Designing a minibinder against [ribosomal protein S18]-alanine N-acetyltransferase

Our target was the [ribosomal protein S18]-alanine N-acetyltransferase from Paracoccaceae, with this sequence: MMQPGVHVSAVPGCFAMGRLVLDELEILTVACAVEAQRRGLARQVMLSLFEPSAVLGARSVFLEVAADNVPALGLYKSLEFEQVGRRSGYYQRRDGTKCDALILRKSLT

The minibinder started out as: DDSARIFISVPIIKDPEKEKEIERELAKFLAELVKNFSKEKIKELLKKIAKFLKDKFKVPFSIYIEFSVAGKYYELTFKNQ

Co-folded model of the target and the binder:
């Protein structure tokens, strides 16, 4: 079903984009329109990338997320991601302050 | 229920610079597309995605769409090699 490369899963209001190389799936972008965010669509589009990747031999999923992105962190916790790293000051905000990036990983095995 | 799902795949092209550009530009395109996603115009949607990928990047790709309208299930597939 899924081959190495860039893959997108989208529904009305929401999409996820991932890169599958060897045994890892990297989530590059997850985006939902505001009116779609409370409907479980982000979870749906991410699972639509995870499941075929695991069938094809992916053992893990990883991503980077801003440490202050509370809604995203809640979603990723519910999907059983764990923090495995941190990049200090990776994002810059409009008010000049910086925010760390968290590196999260989920096992697919 | 009426539903729609789109899957897009771009195989590895062995050009990291071009692959990063595809990722960035495709994400921008999709962010706008999903806001205005209309189930009634699925074939137009397929054409927009295919044209974007074909014109912008000239790479192999596939598009697969599943949708239901009035309780009936449909599938559309487009491949550009």
């Amino acid at each position: 079903m899924m081959q190495p490369g860039v893959h997108v899963s989208a529904v009305p209001g929401c999409f996820a984009m991932g890169r599958l190389v060897l045994d890892e799936l990297e989530i590059l972008t997850v985006a939902c329109a505001v009116e779609a965010q409370r409907r479980g669509l982000a979870r749906q589009v991410m699972l639509s990338l995870f499941e075929p990747s695991a069938v094809l031999g992916a053992r893990s999923v990883f991503l980077e997320v801003a440490a202050d992105n509370v809604p995203a962190l809640g979603l990723y916790k519910s999907l059983e991601f764990e923090q495995v790293g941190r990049r200090s000051g990776y994002y810059q905000r409009r008010d000049g302050t910086k925010c760390d990036a968290l590196i999260l990983r989920k096992s697919l095995t | 229920d009426d539903s729609a799902r789109i899957f897009i795949s771009v195989p590895i092209i062995k050009d990291p610079e071009k692959e990063k550009e595809i990722e960035r530009e495709l994400a921008k395109f999709l962010a706008e597309l999903v806001k205005n996603f209309s189930k009634e115009k699925i074939k137009e949607l397929l054409k927009k995605i295919a044209k974007f990928l074909k014109d912008k990047f000239k790479v192999p790709f596939s598009i697969y769409i599943e949708f239901s309208v009035a309780g009936k299930y449909y599938e559309l597939t487009f491949k550009n090699q």

Every structure and every change in binding was computed rather than measured.

We began with E19R, which was predicted to leave affinity about the same. Glu19, on the binder's first helix, had no stable contact. The new arginine sat near the like-charged target Arg19, while binder Ile12 gained packing against that residue. We kept the starting design.

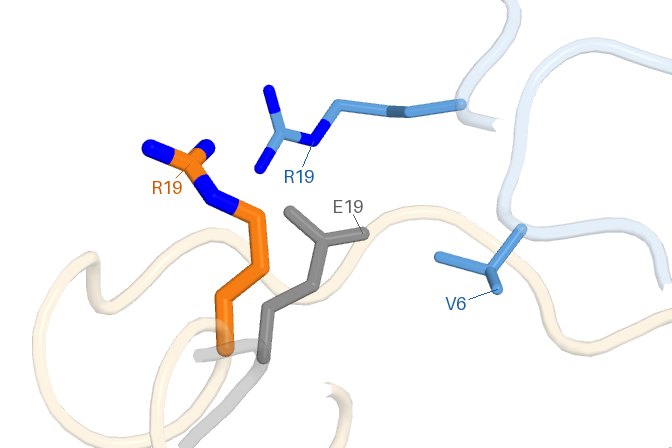
E19R, with the old side chain in gray, the new one in orange, and target Val6 and Arg19 in blue. Here and below, any dashes link polar atoms that lie close in one sampled model; the description keeps to bonds found in a majority of the models.

The F37M mutant looked, in the model, like a far worse binder than the starting design. Phe37, in a binder loop, had rested on target Val11 and Pro12, and with methionine the binder could not be placed reliably. That patch may need a broad, rigid ring.

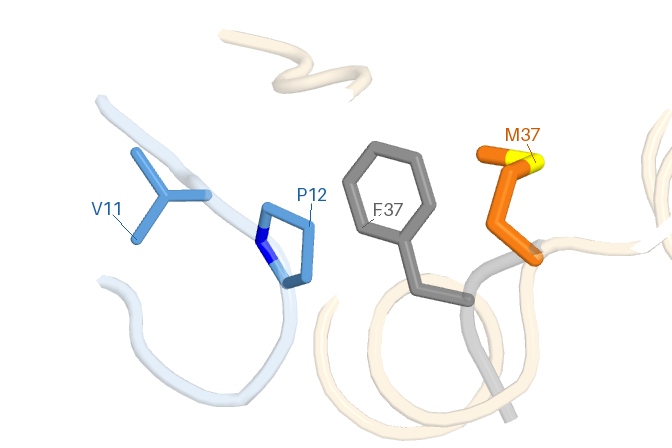
F37M laid onto the earlier pose, beside target Val11 and Pro12.

Our model suggested that L26W with A31Y, both on the first helix, greatly hindered recognition. Trp26 kept leucine's contact with target Met17 and added Val8, while Tyr31 only grazed the surface around target Phe15. Binder Glu19 gained a salt bridge, but Ile8 and Glu23 lost packing, perhaps because the bulky rings disturbed the fit.

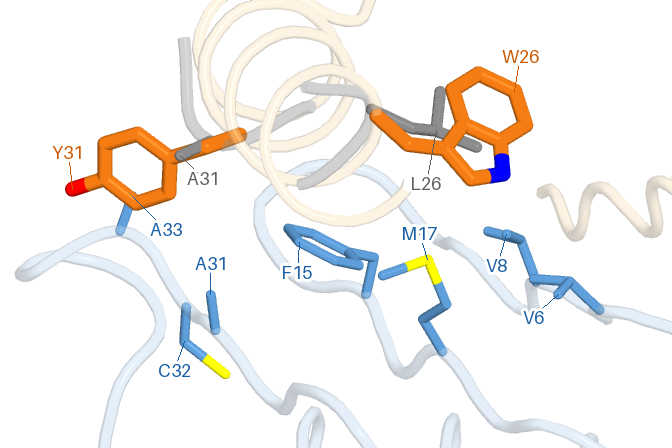
L26W and A31Y near target Val6, Val8, Phe15 and Met17.

Once F7Y was made in the first strand, the predicted interaction was essentially preserved. The ring still lay against target Ser9 but left Ser48, and the added hydroxyl found no hydrogen-bond partner.

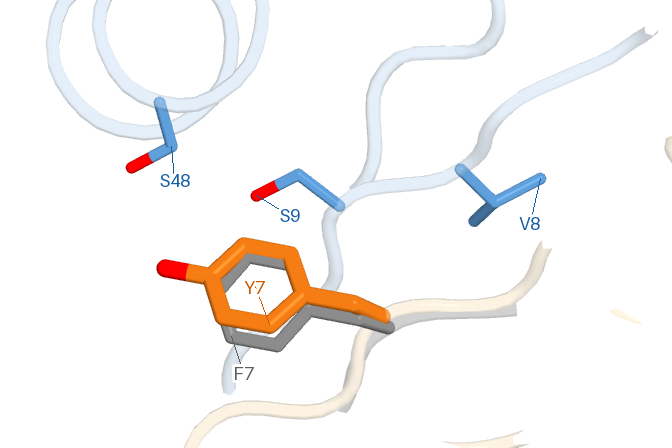
F7Y beside target Val8, Ser9 and Ser48.

Incorporating K39P, in the second helix, was predicted to boost affinity. Lys39 had only brushed target Pro12, and proline made no lasting contact, so the contacts did not explain the gain. This mutant became the best design so far, and we carried Pro39 forward.

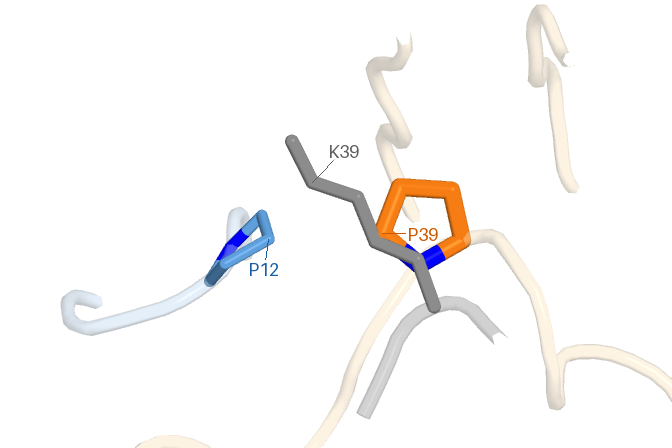
K39P near target Pro12.

The mutant combining I6M and V34R looked like a far weaker binder in the prediction. On the first helix, Val34 had made a backbone hydrogen bond to target Gly13 and packed against Gly13, Cys14 and Phe15. Arginine kept only the Gly13 packing. The first strand also slipped by two residues: binder Met6 paired with target Val8, leaving Ile6's former partner, Ala10, to binder Ala4. Either substitution could have caused the loss.

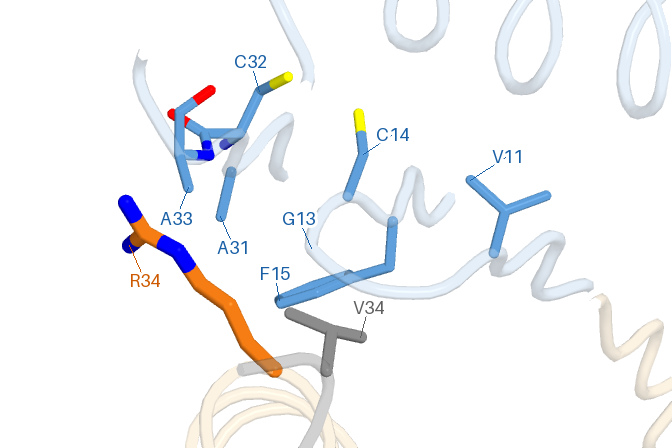
V34R beside target Gly13, Cys14 and Phe15.

Our model suggested that S9E, in the first strand, had little effect on recognition. Serine's hydrogen bond to target His7 gave way to glutamate packing against target Gln3. The strand slipped into that same new pairing, or register, so slipping was apparently not harmful in itself.

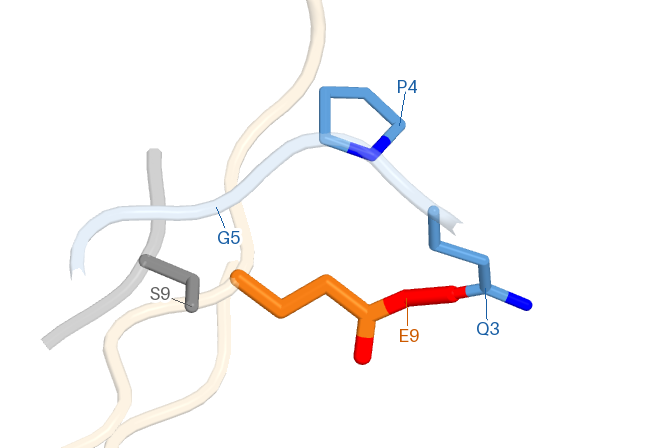
S9E near target Gln3, Pro4 and Gly5, with the old binder laid onto the new pose.

Once V10E and L26K were made, the predicted interaction was severely undermined. Binder position 10, just past the first strand, lost its backbone hydrogen bond to target Val6, and other strand contacts went as the pose moved. Lys26 still lay against target Met17. Charges probably suited this nonpolar surface poorly, though neither substitution was tested alone.

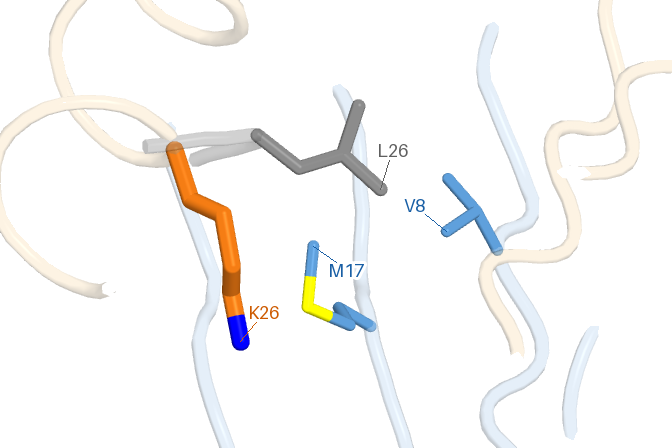
L26K beside target Val8 and Met17.

Incorporating E19L was not expected to alter affinity much. Glutamate had skimmed target Val6, and leucine merely skimmed Val6 and Arg19. Like the earlier arginine, it suggested a tolerant position at the interface's edge.

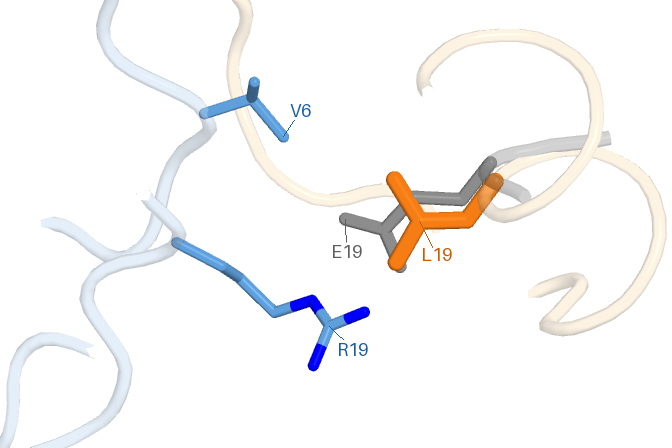
E19L near target Val6 and Arg19.

The S9A mutant was modelled as neither a better nor a worse binder than the best design so far. Alanine gave up the hydrogen bond to target His7 for glancing contact with Gln3, Pro4 and Gly5, and the strand slipped again. That bond seemed dispensable.

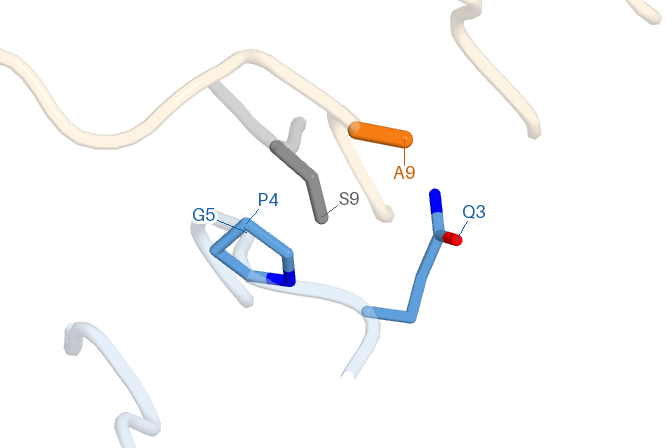
S9A near target Gln3, Pro4 and Gly5, with the old binder laid onto the new pose.

Our model suggested that I8L with L26Y hindered recognition. Binder Ile8 had both packed and paired with target Val8, whereas leucine, on the shifted strand, made only a backbone bond to Val6. Tyr26 reached target Val6 and Val8 as well as Met17. A wider reach did not guarantee a better fit, though the two effects could not be separated.

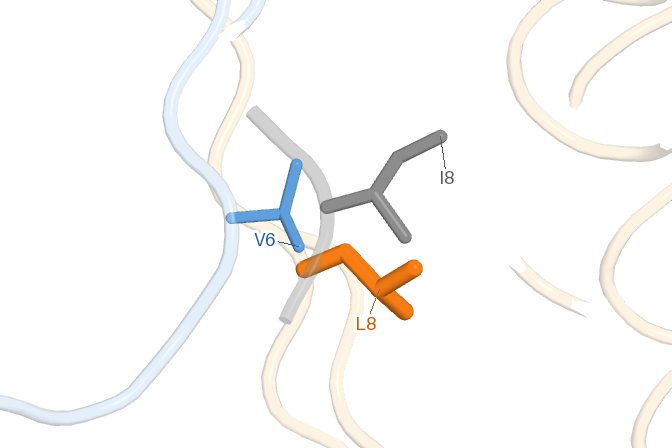
I8L beside target Val6, with the old binder laid onto the new pose.

Once V10L and L30I were made, the predicted interaction was strengthened. The strand took the shifted register, with Leu10 bonding to the backbone of target Pro4 where valine had bonded to Val6. Binder Ala4 paired with target Ala10, Asp2 met target Pro12, and Arg5 moved from target Val11 to Pro52. On the first helix, Ile30 kept leucine's partners, target Val8 and Phe15. These modest changes in nonpolar shape may have suited the shifted pose. We carried both forward, with Pro39, as the best design so far.

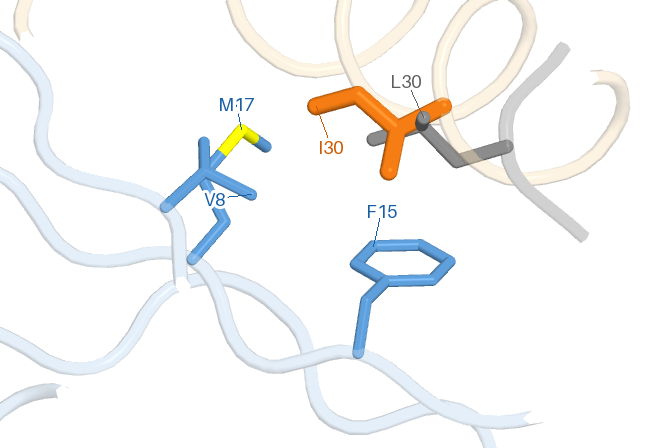
L30I beside target Val8, Phe15 and Met17.

Incorporating I30Y and V34H was predicted to reduce affinity sharply. Tyr30 held target Phe15 but lost Val8. His34 lay against target Pro12, Gly13 and Glu35, giving up valine's backbone bond to Gly13 and its packing on Phe15. The strand slid back toward its original register. Together, the larger, more polar rings probably fitted this patch badly.

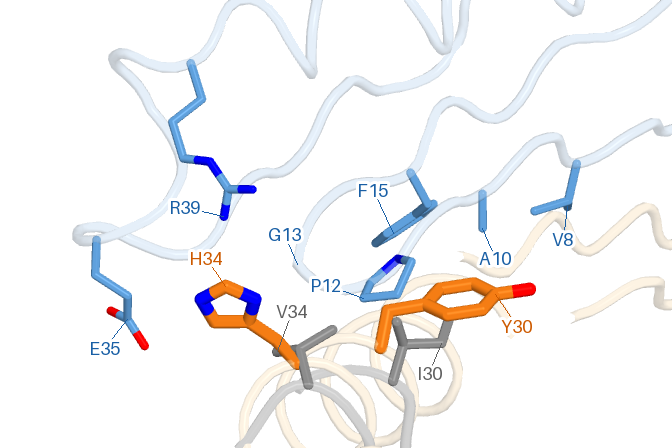
I30Y and V34H near target Val8, Pro12, Gly13, Phe15 and Glu35, with the old binder laid onto the new pose.

The Q81N mutant looked, by prediction, about as good a binder as the best design so far. Neither amide at the binder's C-terminus engaged the target consistently, and a new hydrogen bond from binder Ser9 to target Gln3 brought no evident benefit.

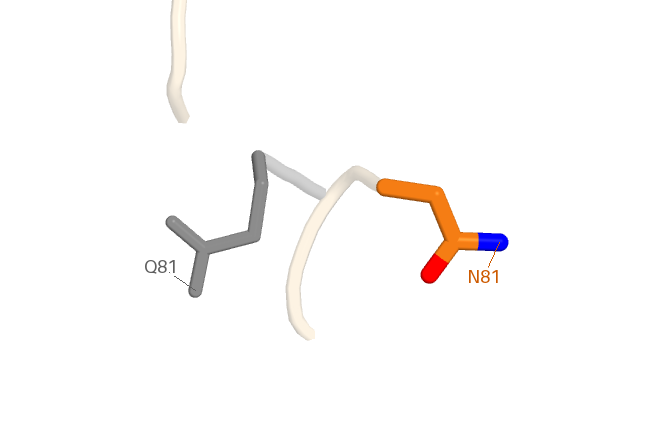
Q81N, with the old binder laid onto the new pose and no target residue close enough to draw.

Our model suggested that I8L with A31L impaired recognition. Leu8 kept isoleucine's backbone bond and packing with target Val6, and Leu31 settled against target Phe15, which alanine had hardly reached. However, binder Leu26 lost contact with target Val6, perhaps reflecting a poorer fit of helix and strand around it.

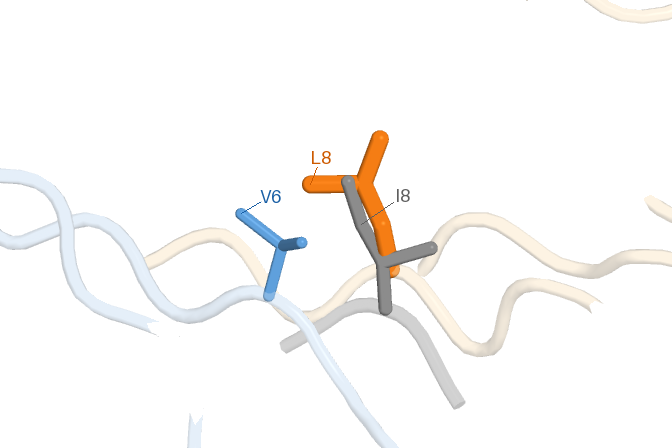
I8L beside target Val6.

Once F7V was made, the computed interaction was largely preserved. Phenylalanine had covered target His7, Pro52 and Leu56, while valine reached only His7. The ring's extra contacts apparently added little.

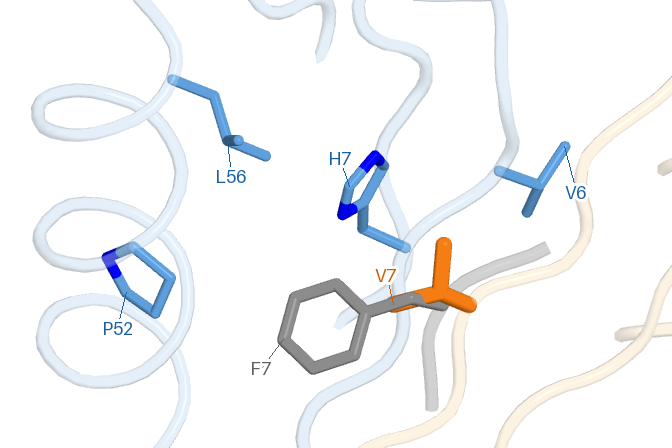
F7V near target His7, Pro52 and Leu56.

Incorporating P11Q, in the loop after the first strand, was predicted to reduce affinity greatly. Proline had made no stable contact, and glutamine only grazed target Pro4 and Gly5. Yet the strand returned toward its original register, and binder Asp2, Ala4 and Arg5 lost their recently gained contacts. Proline's rigidity may have held the loop in a useful shape.

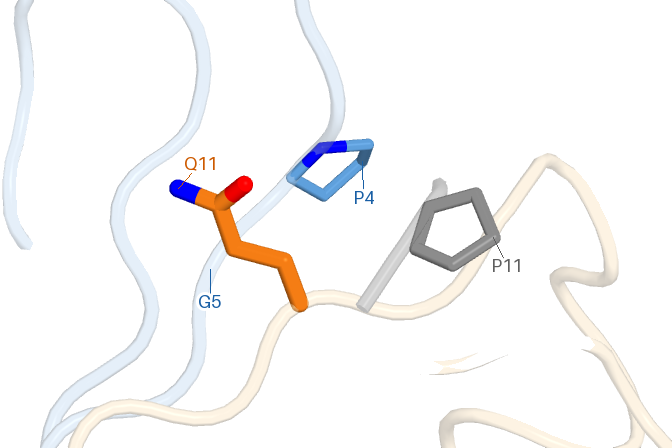
P11Q near target Pro4 and Gly5, with the old binder laid onto the new pose.

The best design overall therefore carried K39P, V10L and L30I. It had a confidently modelled interface and was predicted to bind far better than the start: DDSARIFISLPIIKDPEKEKEIERELAKFIAELVKNFSPEKIKELLKKIAKFLKDKFKVPFSIYIEFSVAGKYYELTFKNQ

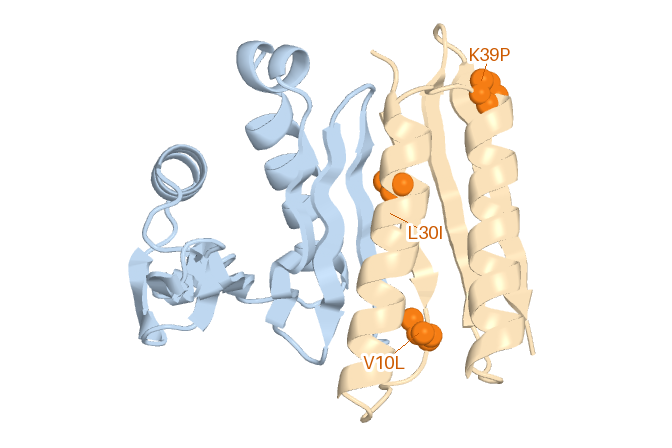
The final complex, with the target pale blue, the binder pale orange, and the side chains changed by V10L, L30I and K39P as orange spheres.

So what did this target want? The predictions favored a strand paired along its edge, with binder residues 4, 6, 8 and 10 bonding to the backbone of target Ala10, Val8, Val6 and Pro4. Beside it, they favored medium-sized aliphatic side chains: binder Ile8 on target Val6, Leu26 on Val6 and Met17, Ile30 on Val8 and Phe15, and Val34 on Gly13 and Phe15. They also favored Leu10 together with Ile30, the ring of Phe37 against target Val11 and Pro12, and prolines at binder positions 11 and 39, although neither made steady contact.

Binder positions 7, 9, 19 and 81 tolerated the substitutions tried. The predictions argued against methionine at 37 and glutamine at 11. With the caution that these appeared only in double mutants, they also argued against leucine at 8, charges at 10, 26 and 34, rings at 26, 30 and 34, and added bulk at 31.